User: The target is a UPF0223 family protein from Bacillaceae: MSDQVYFPISQNWSTEEVIDVVQFFEVVHQAYMKGASREEIMSAYRAFQQVVPSKSEEKQHFKEYEKQSGEIPFYVVRNAKQAKAGAIIRMN

The starting antibody Fv is: VH: QVQLVQSGAEVKKPGSSVKVSCKASGGTGRFNLYSWVRQAPGQGLEWMGGIIAIFDYVNYAQKFQGRVTITADESTSTAYMELSSLRSEDTAVYYCARRGGKSLGTGTFEEVWGQGTLVTVSS VL: AIRMTQSPSSVSASVGDRVTITCRASQGILYYLAWYQQKPGRAPKLLISTASGRQSGVPSRFSGGGSGRGFTLTISSLQLEDFATYYCQQYYSKESTFGQGTKVEIK

Predicted complex (target, then binder):
Amino acid sequence: MSDQVYFPISQNWSTEEVIDVVQFFEVVHQAYMKGASREEIMSAYRAFQQVVPSKSEEKQHFKEYEKQSGEIPFYVVRNAKQAKAGAIIRMN
Amino acid sequence: QVQLVQSGAEVKKPGSSVKVSCKASGGTGRFNLYSWVRQAPGQGLEWMGGIIAIFDYVNYAQKFQGRVTITADESTSTAYMELSSLRSEDTAVYYCARRGGKSLGTGTFEEVWGQGTLVTVSS
Amino acid sequence: AIRMTQSPSSVSASVGDRVTITCRASQGILYYLAWYQQKPGRAPKLLISTASGRQSGVPSRFSGGGSGRGFTLTISSLQLEDFATYYCQQYYSKESTFGQGTKVEIK
């Protein structure tokens, strides 16, 4: 718990869906740490969207992650969308 | 360079239980999926269940629900599968497999398999 | 549970032949389909995931295709080391399932 960021996992998700969701938030965390490439962020976000296609549910998950981590997935995705190919997104 | 080493072969009587271990060496992912798959002599592969170890998130095949328990101990990098109320038709090789995270470019994943554990159920 | 049906159940072929194995899902599984190769006495080996994504170290003669409910594994030019049993697996639903297997034998 103390050294890791966790968030609620839906019991409706398959193991593959859980992996996709968790992997997206791990990429968000990397953007706050060492940085993450635009391509990594966008690929992980697209996989997340397949599991959570509703924007209202996406906002709920983003808000819960922010509450636990202090990191803002929306800004990571926005910065990746606005960046050039190959850019490294680094949040401070 | 992940390797999975399973516990040794076992001979069991009907009605008993077996617990097979699967120890991973190497690997660096923060979350790992351990799956258990069995294969009876001359038969195909049969998925039993899987666990995402860090979250203790477990799914079982309905056929084994109530008889199988899958657990993991992240401190030792070891997954376990326990099958109870054994019958002769449970005679099979029991495999574990470990999958890490997906490649973000392709969506593919790496997966390694243990050597298998023969469980023989006979009177 | 989602039933996976492979065809053919076996095929006899010669080195150099093109072999195609079909896997059908009882319902849509998008692209969450893997192909495995298994030789006698050995653990299965993952060849392809995401229906078409070839694993590192798998020869380019192996290709996967399809989506939804129908999938194929093609070996474009069969080699001696390719004689084995092949399984498809869906990992779309909470309960993953394998096909019944296709045995590729030397003619």

Where do they meet?

Expert: The site spans the target's N-terminal loop, the helix from T15 to V27, and residues from S37 to Q50. It mixes hydrophobic side chains with acidic ones. Numbering runs sequentially along each chain, without an antibody scheme. All structures and binding outcomes here are computed predictions, not laboratory measurements.

User: What happens with heavy-chain F55L and Y57D, in CDR-H2?

Expert: F55 rests on target I9 and V22. Y57 touches target I9, Q11 and V18 and hydrogen-bonds to the backbone of S10 and W13. The variant is predicted to bind worse, so the start remains the running best. No reliable pose emerges; removing both rings probably leaves this hydrophobic patch poorly covered.

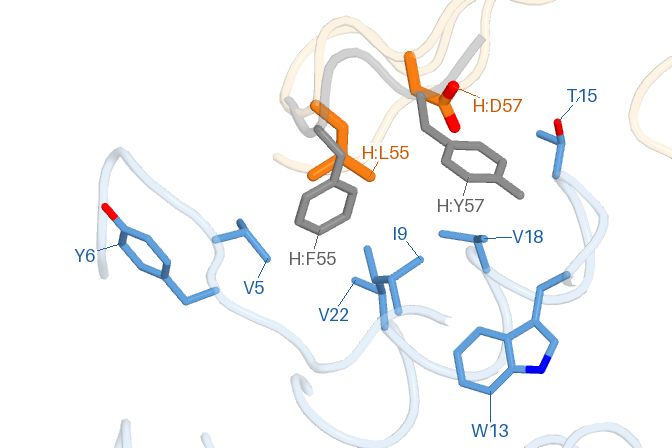
Heavy-chain F55L and Y57D near target I9, V18 and V22, with old side chains gray, new ones orange and target residues blue. The close-ups each come from a single predicted structure, whose polar contacts are dashed; the description keeps to bonds found in a majority of the models.

User: And heavy-chain I52V with light-chain Y32K?

Expert: I52 contacts target T15 and V18, while Y32 lies against target E16. The pair comes out ahead and becomes the running best. V52 adds target I19, and K32 grazes target D20, though heavy-chain K102 loses target E16. Lysine may suit this acidic surface, but either mutation could be responsible.

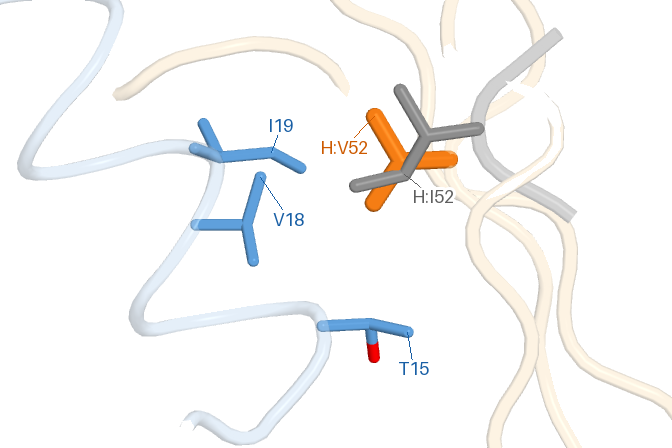
Heavy-chain I52V with target T15, V18 and I19.

User: How does heavy-chain F55W fare on that design?

Expert: F55 now sits among target V5, I9, V18 and V22. The modelled interaction gets weaker, so phenylalanine stays. Tryptophan reaches target F7 but loses V18, suggesting that the larger ring fits less snugly.

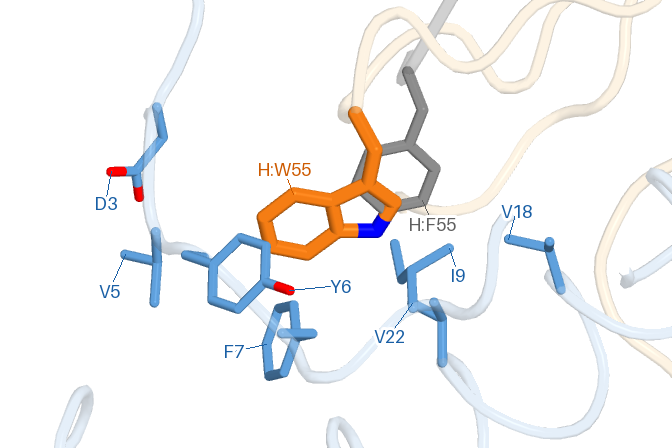
Heavy-chain F55W with target V5, F7, I9, V18 and V22.

User: What about heavy-chain F55L with R99L?

Expert: F55 covers that same patch, and R99 in CDR-H3 forms a salt bridge with target E16. This variant is expected to be a much weaker binder and is dropped. Its pose is uncertain. Leucine offers neither a broad ring nor a positive charge, and either loss may matter.

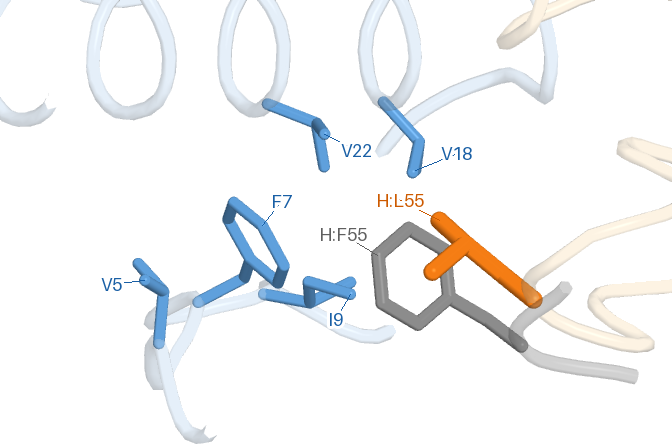
Heavy-chain F55L with target V5, F7, I9, V18 and V22.

User: And heavy-chain Y57G with light-chain S93D?

Expert: Y57 lies across target I9, Q11, W13, T15 and V18, with hydrogen bonds to the loop backbone. S93 only brushes target S14. The pair falls far behind in the prediction and is discarded. No dependable pose remains. Glycine removes a well-connected side chain, and aspartate may be repelled by the acidic site.

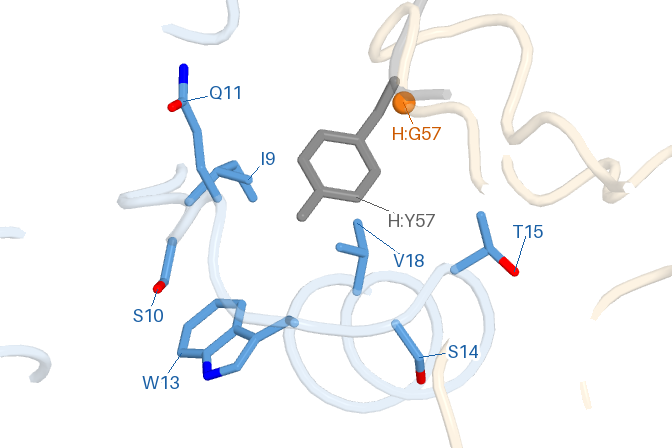
Heavy-chain Y57G with target I9, Q11, W13, T15 and V18.

User: What do heavy-chain Y57F and L104H do?

Expert: Y57 makes the contacts just described. L104 touches target Q23, E40 and A44, and its backbone hydrogen-bonds to S43. Predicted binding is about the same, so the running best stands. F57 keeps the packing without the hydrogen bonds, while H104 has no lasting contact. Apparently the ring at 57 matters more than its hydroxyl, and L104 is replaceable.

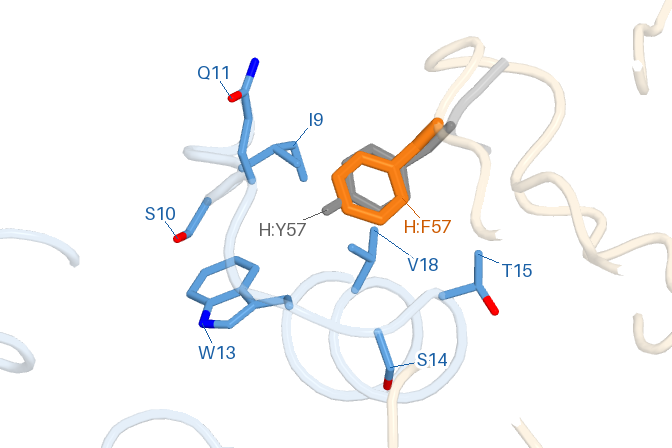
Heavy-chain Y57F with target I9, S10, Q11, W13 and V18.

User: And light-chain Y92W?

Expert: Y92, in CDR-L3, only skims target S14 and E17. The modelled interaction is essentially unchanged, and tyrosine stays. Tryptophan skims the same residues, so its extra surface probably goes unused.

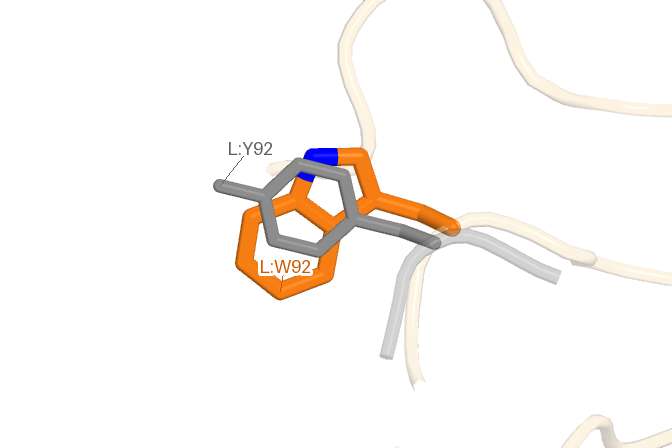
Light-chain Y92W, with no target residue close enough to draw.

User: How about heavy-chain F31S and N32V, in CDR-H1?

Expert: F31 leans on target V22 and E26; N32 grazes target I19. The pair comes out level in the prediction and is not kept. S31 still touches target V22 and hydrogen-bonds to E26, while V32 grazes I19. Heavy-chain R30 loses its salt bridge to target E26, so gains and losses may cancel.

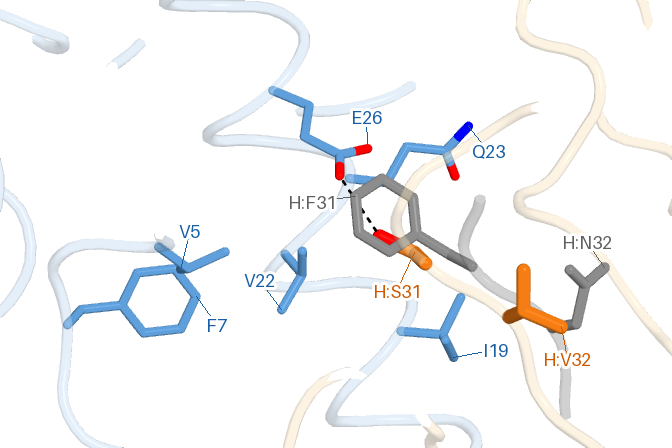
Heavy-chain F31S and N32V with target I19, V22 and E26.

User: What happens with heavy-chain V52I and N59S?

Expert: V52 contacts target T15, V18 and I19. N59 rests against target T15 and hydrogen-bonds to its backbone. The variant is predicted to bind worse and is set aside. The pose is unreliable. Serine may be too short for that bond, but the return to isoleucine could also contribute.

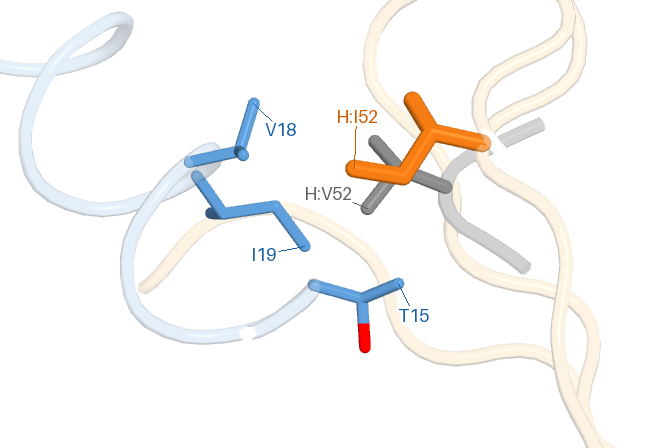
Heavy-chain V52I with target T15, V18 and I19.

User: And heavy-chain L33H with light-chain K32Y?

Expert: L33 sits against target T15 and E16, and K32 lightly touches target D20. These mutations are predicted to destabilize the complex, so neither is kept. With no trustworthy pose, the cause is open: histidine may fit poorly, or the lysine's charge may be missed.

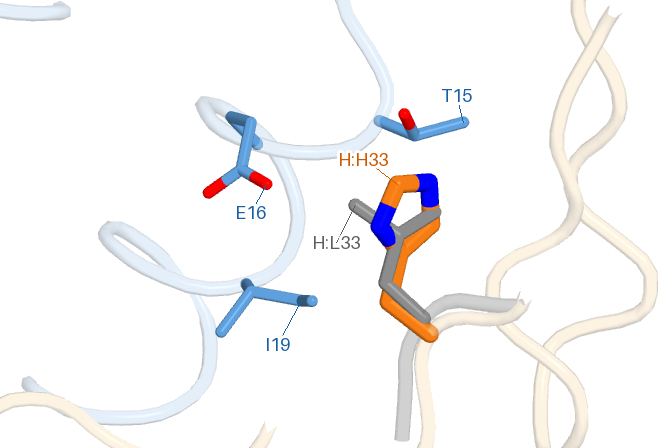
Heavy-chain L33H with target T15, E16 and I19.

User: What does heavy-chain S103N do?

Expert: S103, in CDR-H3, has no consistent contact with the target. The variant is expected to be a stronger binder and becomes the running best. Asparagine makes no consistent contact either, so the contacts do not explain the gain.

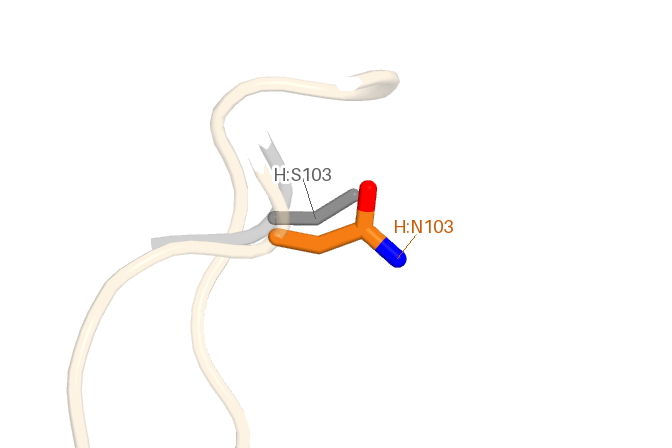
Heavy-chain S103N, with no target residue close enough to draw.

User: And heavy-chain F31I with G101K?

Expert: F31 here touches target V5, V22 and E26, while G101 just brushes target I19 and Q23. The modelled interaction gets stronger, and both mutations carry forward. I31 trades target V5 for I19. K101 lies along target Q23 and forms a salt bridge with E26. That charge pair plausibly helps, though its share cannot be separated from the isoleucine's.

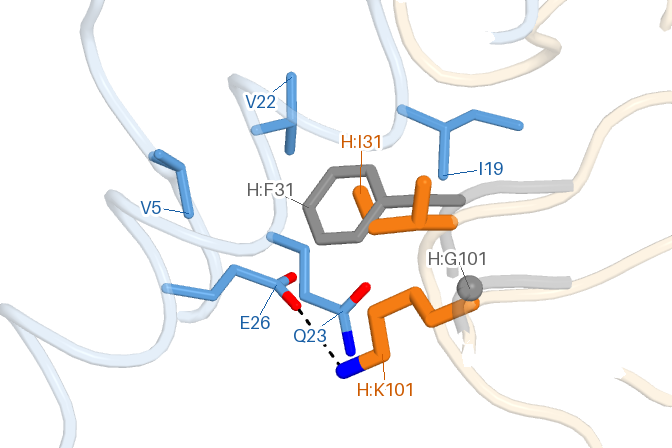
Heavy-chain F31I and G101K with target I19, V22, Q23 and E26.

User: How do heavy-chain R99F and light-chain S93R fare?

Expert: In this design R99 only grazes target E16, and S93 grazes target S14. The variant is predicted to bind far worse and is dropped. F99 makes no stable contact, and R93 still only brushes S14. Heavy-chain K101 loses its bridge to target E26, heavy-chain I31 loses target I19, and light-chain K94 loses target W13. Both variants lacking R99 fall far behind, hinting that its charge matters, although each includes a second mutation.

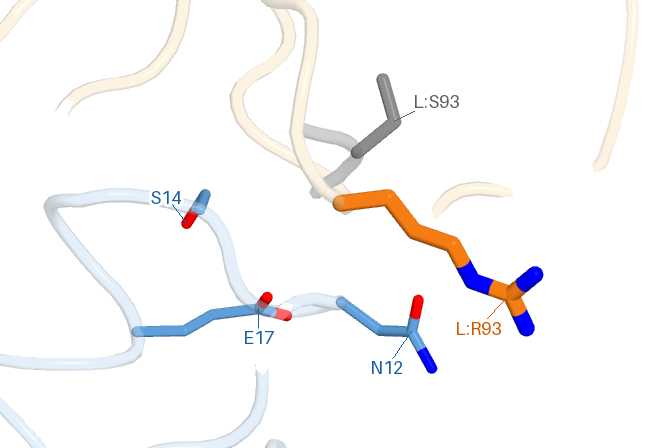
Light-chain S93R with target N12, S14 and E17.

User: What about heavy-chain G105L with light-chain L30I?

Expert: Neither original residue holds a contact with the target. The pair is predicted to stabilize the complex and joins the running best. L105 settles against target E39 and E40, and I30 grazes target Q50, while heavy-chain K102 loses its bridge to target D20. Leucine may help by covering the glutamates' hydrocarbon stems, but this round does not isolate it.

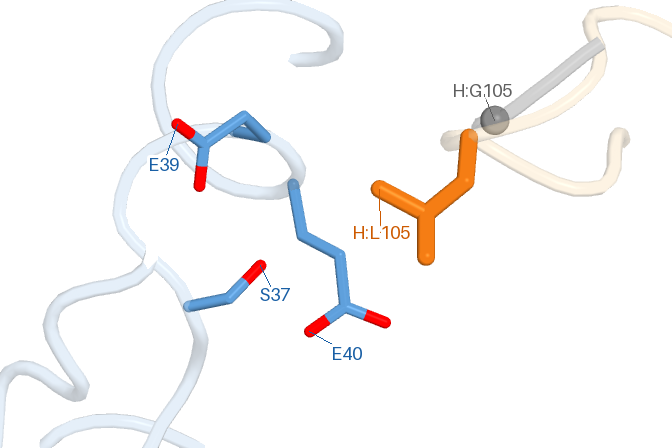
Heavy-chain G105L with target S37, E39 and E40.

User: And light-chain G53A?

Expert: G53, in CDR-L2, makes no regular contact with the target. Alanine comes out ahead in the prediction and is kept. It makes none either, but light-chain I30 now rests on target Q50, while heavy-chain V52 and R99 lose packing against target V18 and E16, respectively. The effect is presumably indirect, perhaps through a stiffer loop.

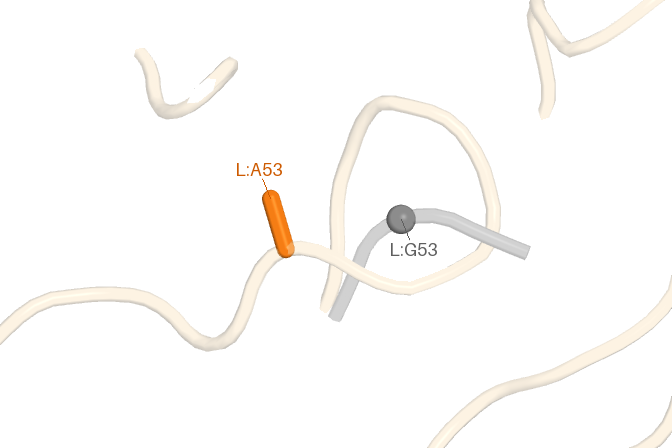
Light-chain G53A, with no target residue close enough to draw.

User: What happens with heavy-chain Y57N?

Expert: Y57 still spans target I9, Q11, W13, T15 and V18 and bonds to the loop backbone. The variant is expected to be a weaker binder, so tyrosine stays. Asparagine hydrogen-bonds to the backbone of target W13 and T15 but packs only against T15 and V18; light-chain I30 also loses target Q50. As with the other substitutions at 57, this suggests that hydrogen bonds cannot replace the ring.

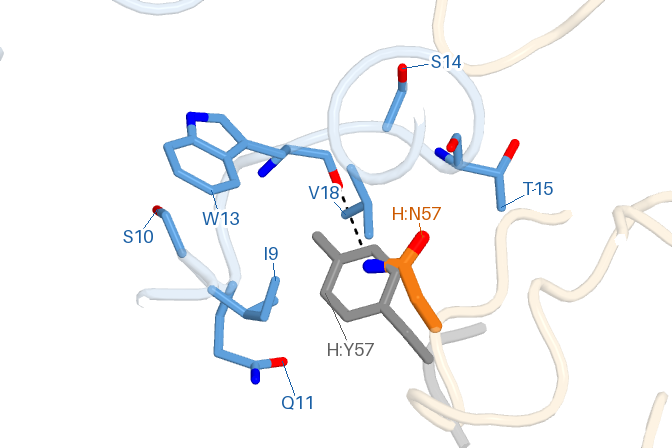
Heavy-chain Y57N with target I9, Q11, W13, T15 and V18.

User: Which design is best overall?

Expert: It carries heavy-chain F31I, I52V, G101K, S103N and G105L, plus light-chain L30I, Y32K and G53A. It is predicted to bind far better than the start, with a confidently modelled interface. Its sequence is: VH: QVQLVQSGAEVKKPGSSVKVSCKASGGTGRINLYSWVRQAPGQGLEWMGGIVAIFDYVNYAQKFQGRVTITADESTSTAYMELSSLRSEDTAVYYCARRGKKNLLTGTFEEVWGQGTLVTVSS VL: AIRMTQSPSSVSASVGDRVTITCRASQGIIYKLAWYQQKPGRAPKLLISTASARQSGVPSRFSGGGSGRGFTLTISSLQLEDFATYYCQQYYSKESTFGQGTKVEIK

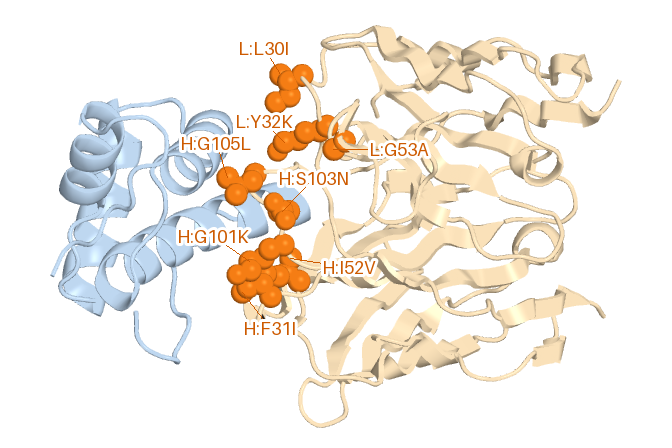
The final complex, with the target pale blue, the binder pale orange and side chains that differ from the start as orange spheres.

User: What does this target want from a binder?

Expert: The predictions favor aromatic rings over the patch around target I9, V18 and V22: phenylalanine at heavy-chain 55, and tyrosine or possibly phenylalanine at 57. Nearby, aliphatic heavy-chain I31, L33 and V52 cover target T15 and I19 between them, while heavy-chain N59 and light-chain K94 hydrogen-bond to the target's backbone.

They also favor positive charges facing the acidic helix: heavy-chain R99 at target E16, light-chain K32 at target D20, and heavy-chain R30 and K101 at target E26. Heavy-chain L105 extends the interface to target E39 and E40. Many of these preferences rest on paired mutations and are tentative. Heavy-chain N103 and light-chain A53 each improve predicted binding without a steady contact of their own.

The predictions argue against tryptophan at heavy-chain 55 and losing the ring at 57 and, less certainly, against leucine at 55 or a hydrophobic replacement for heavy-chain R99.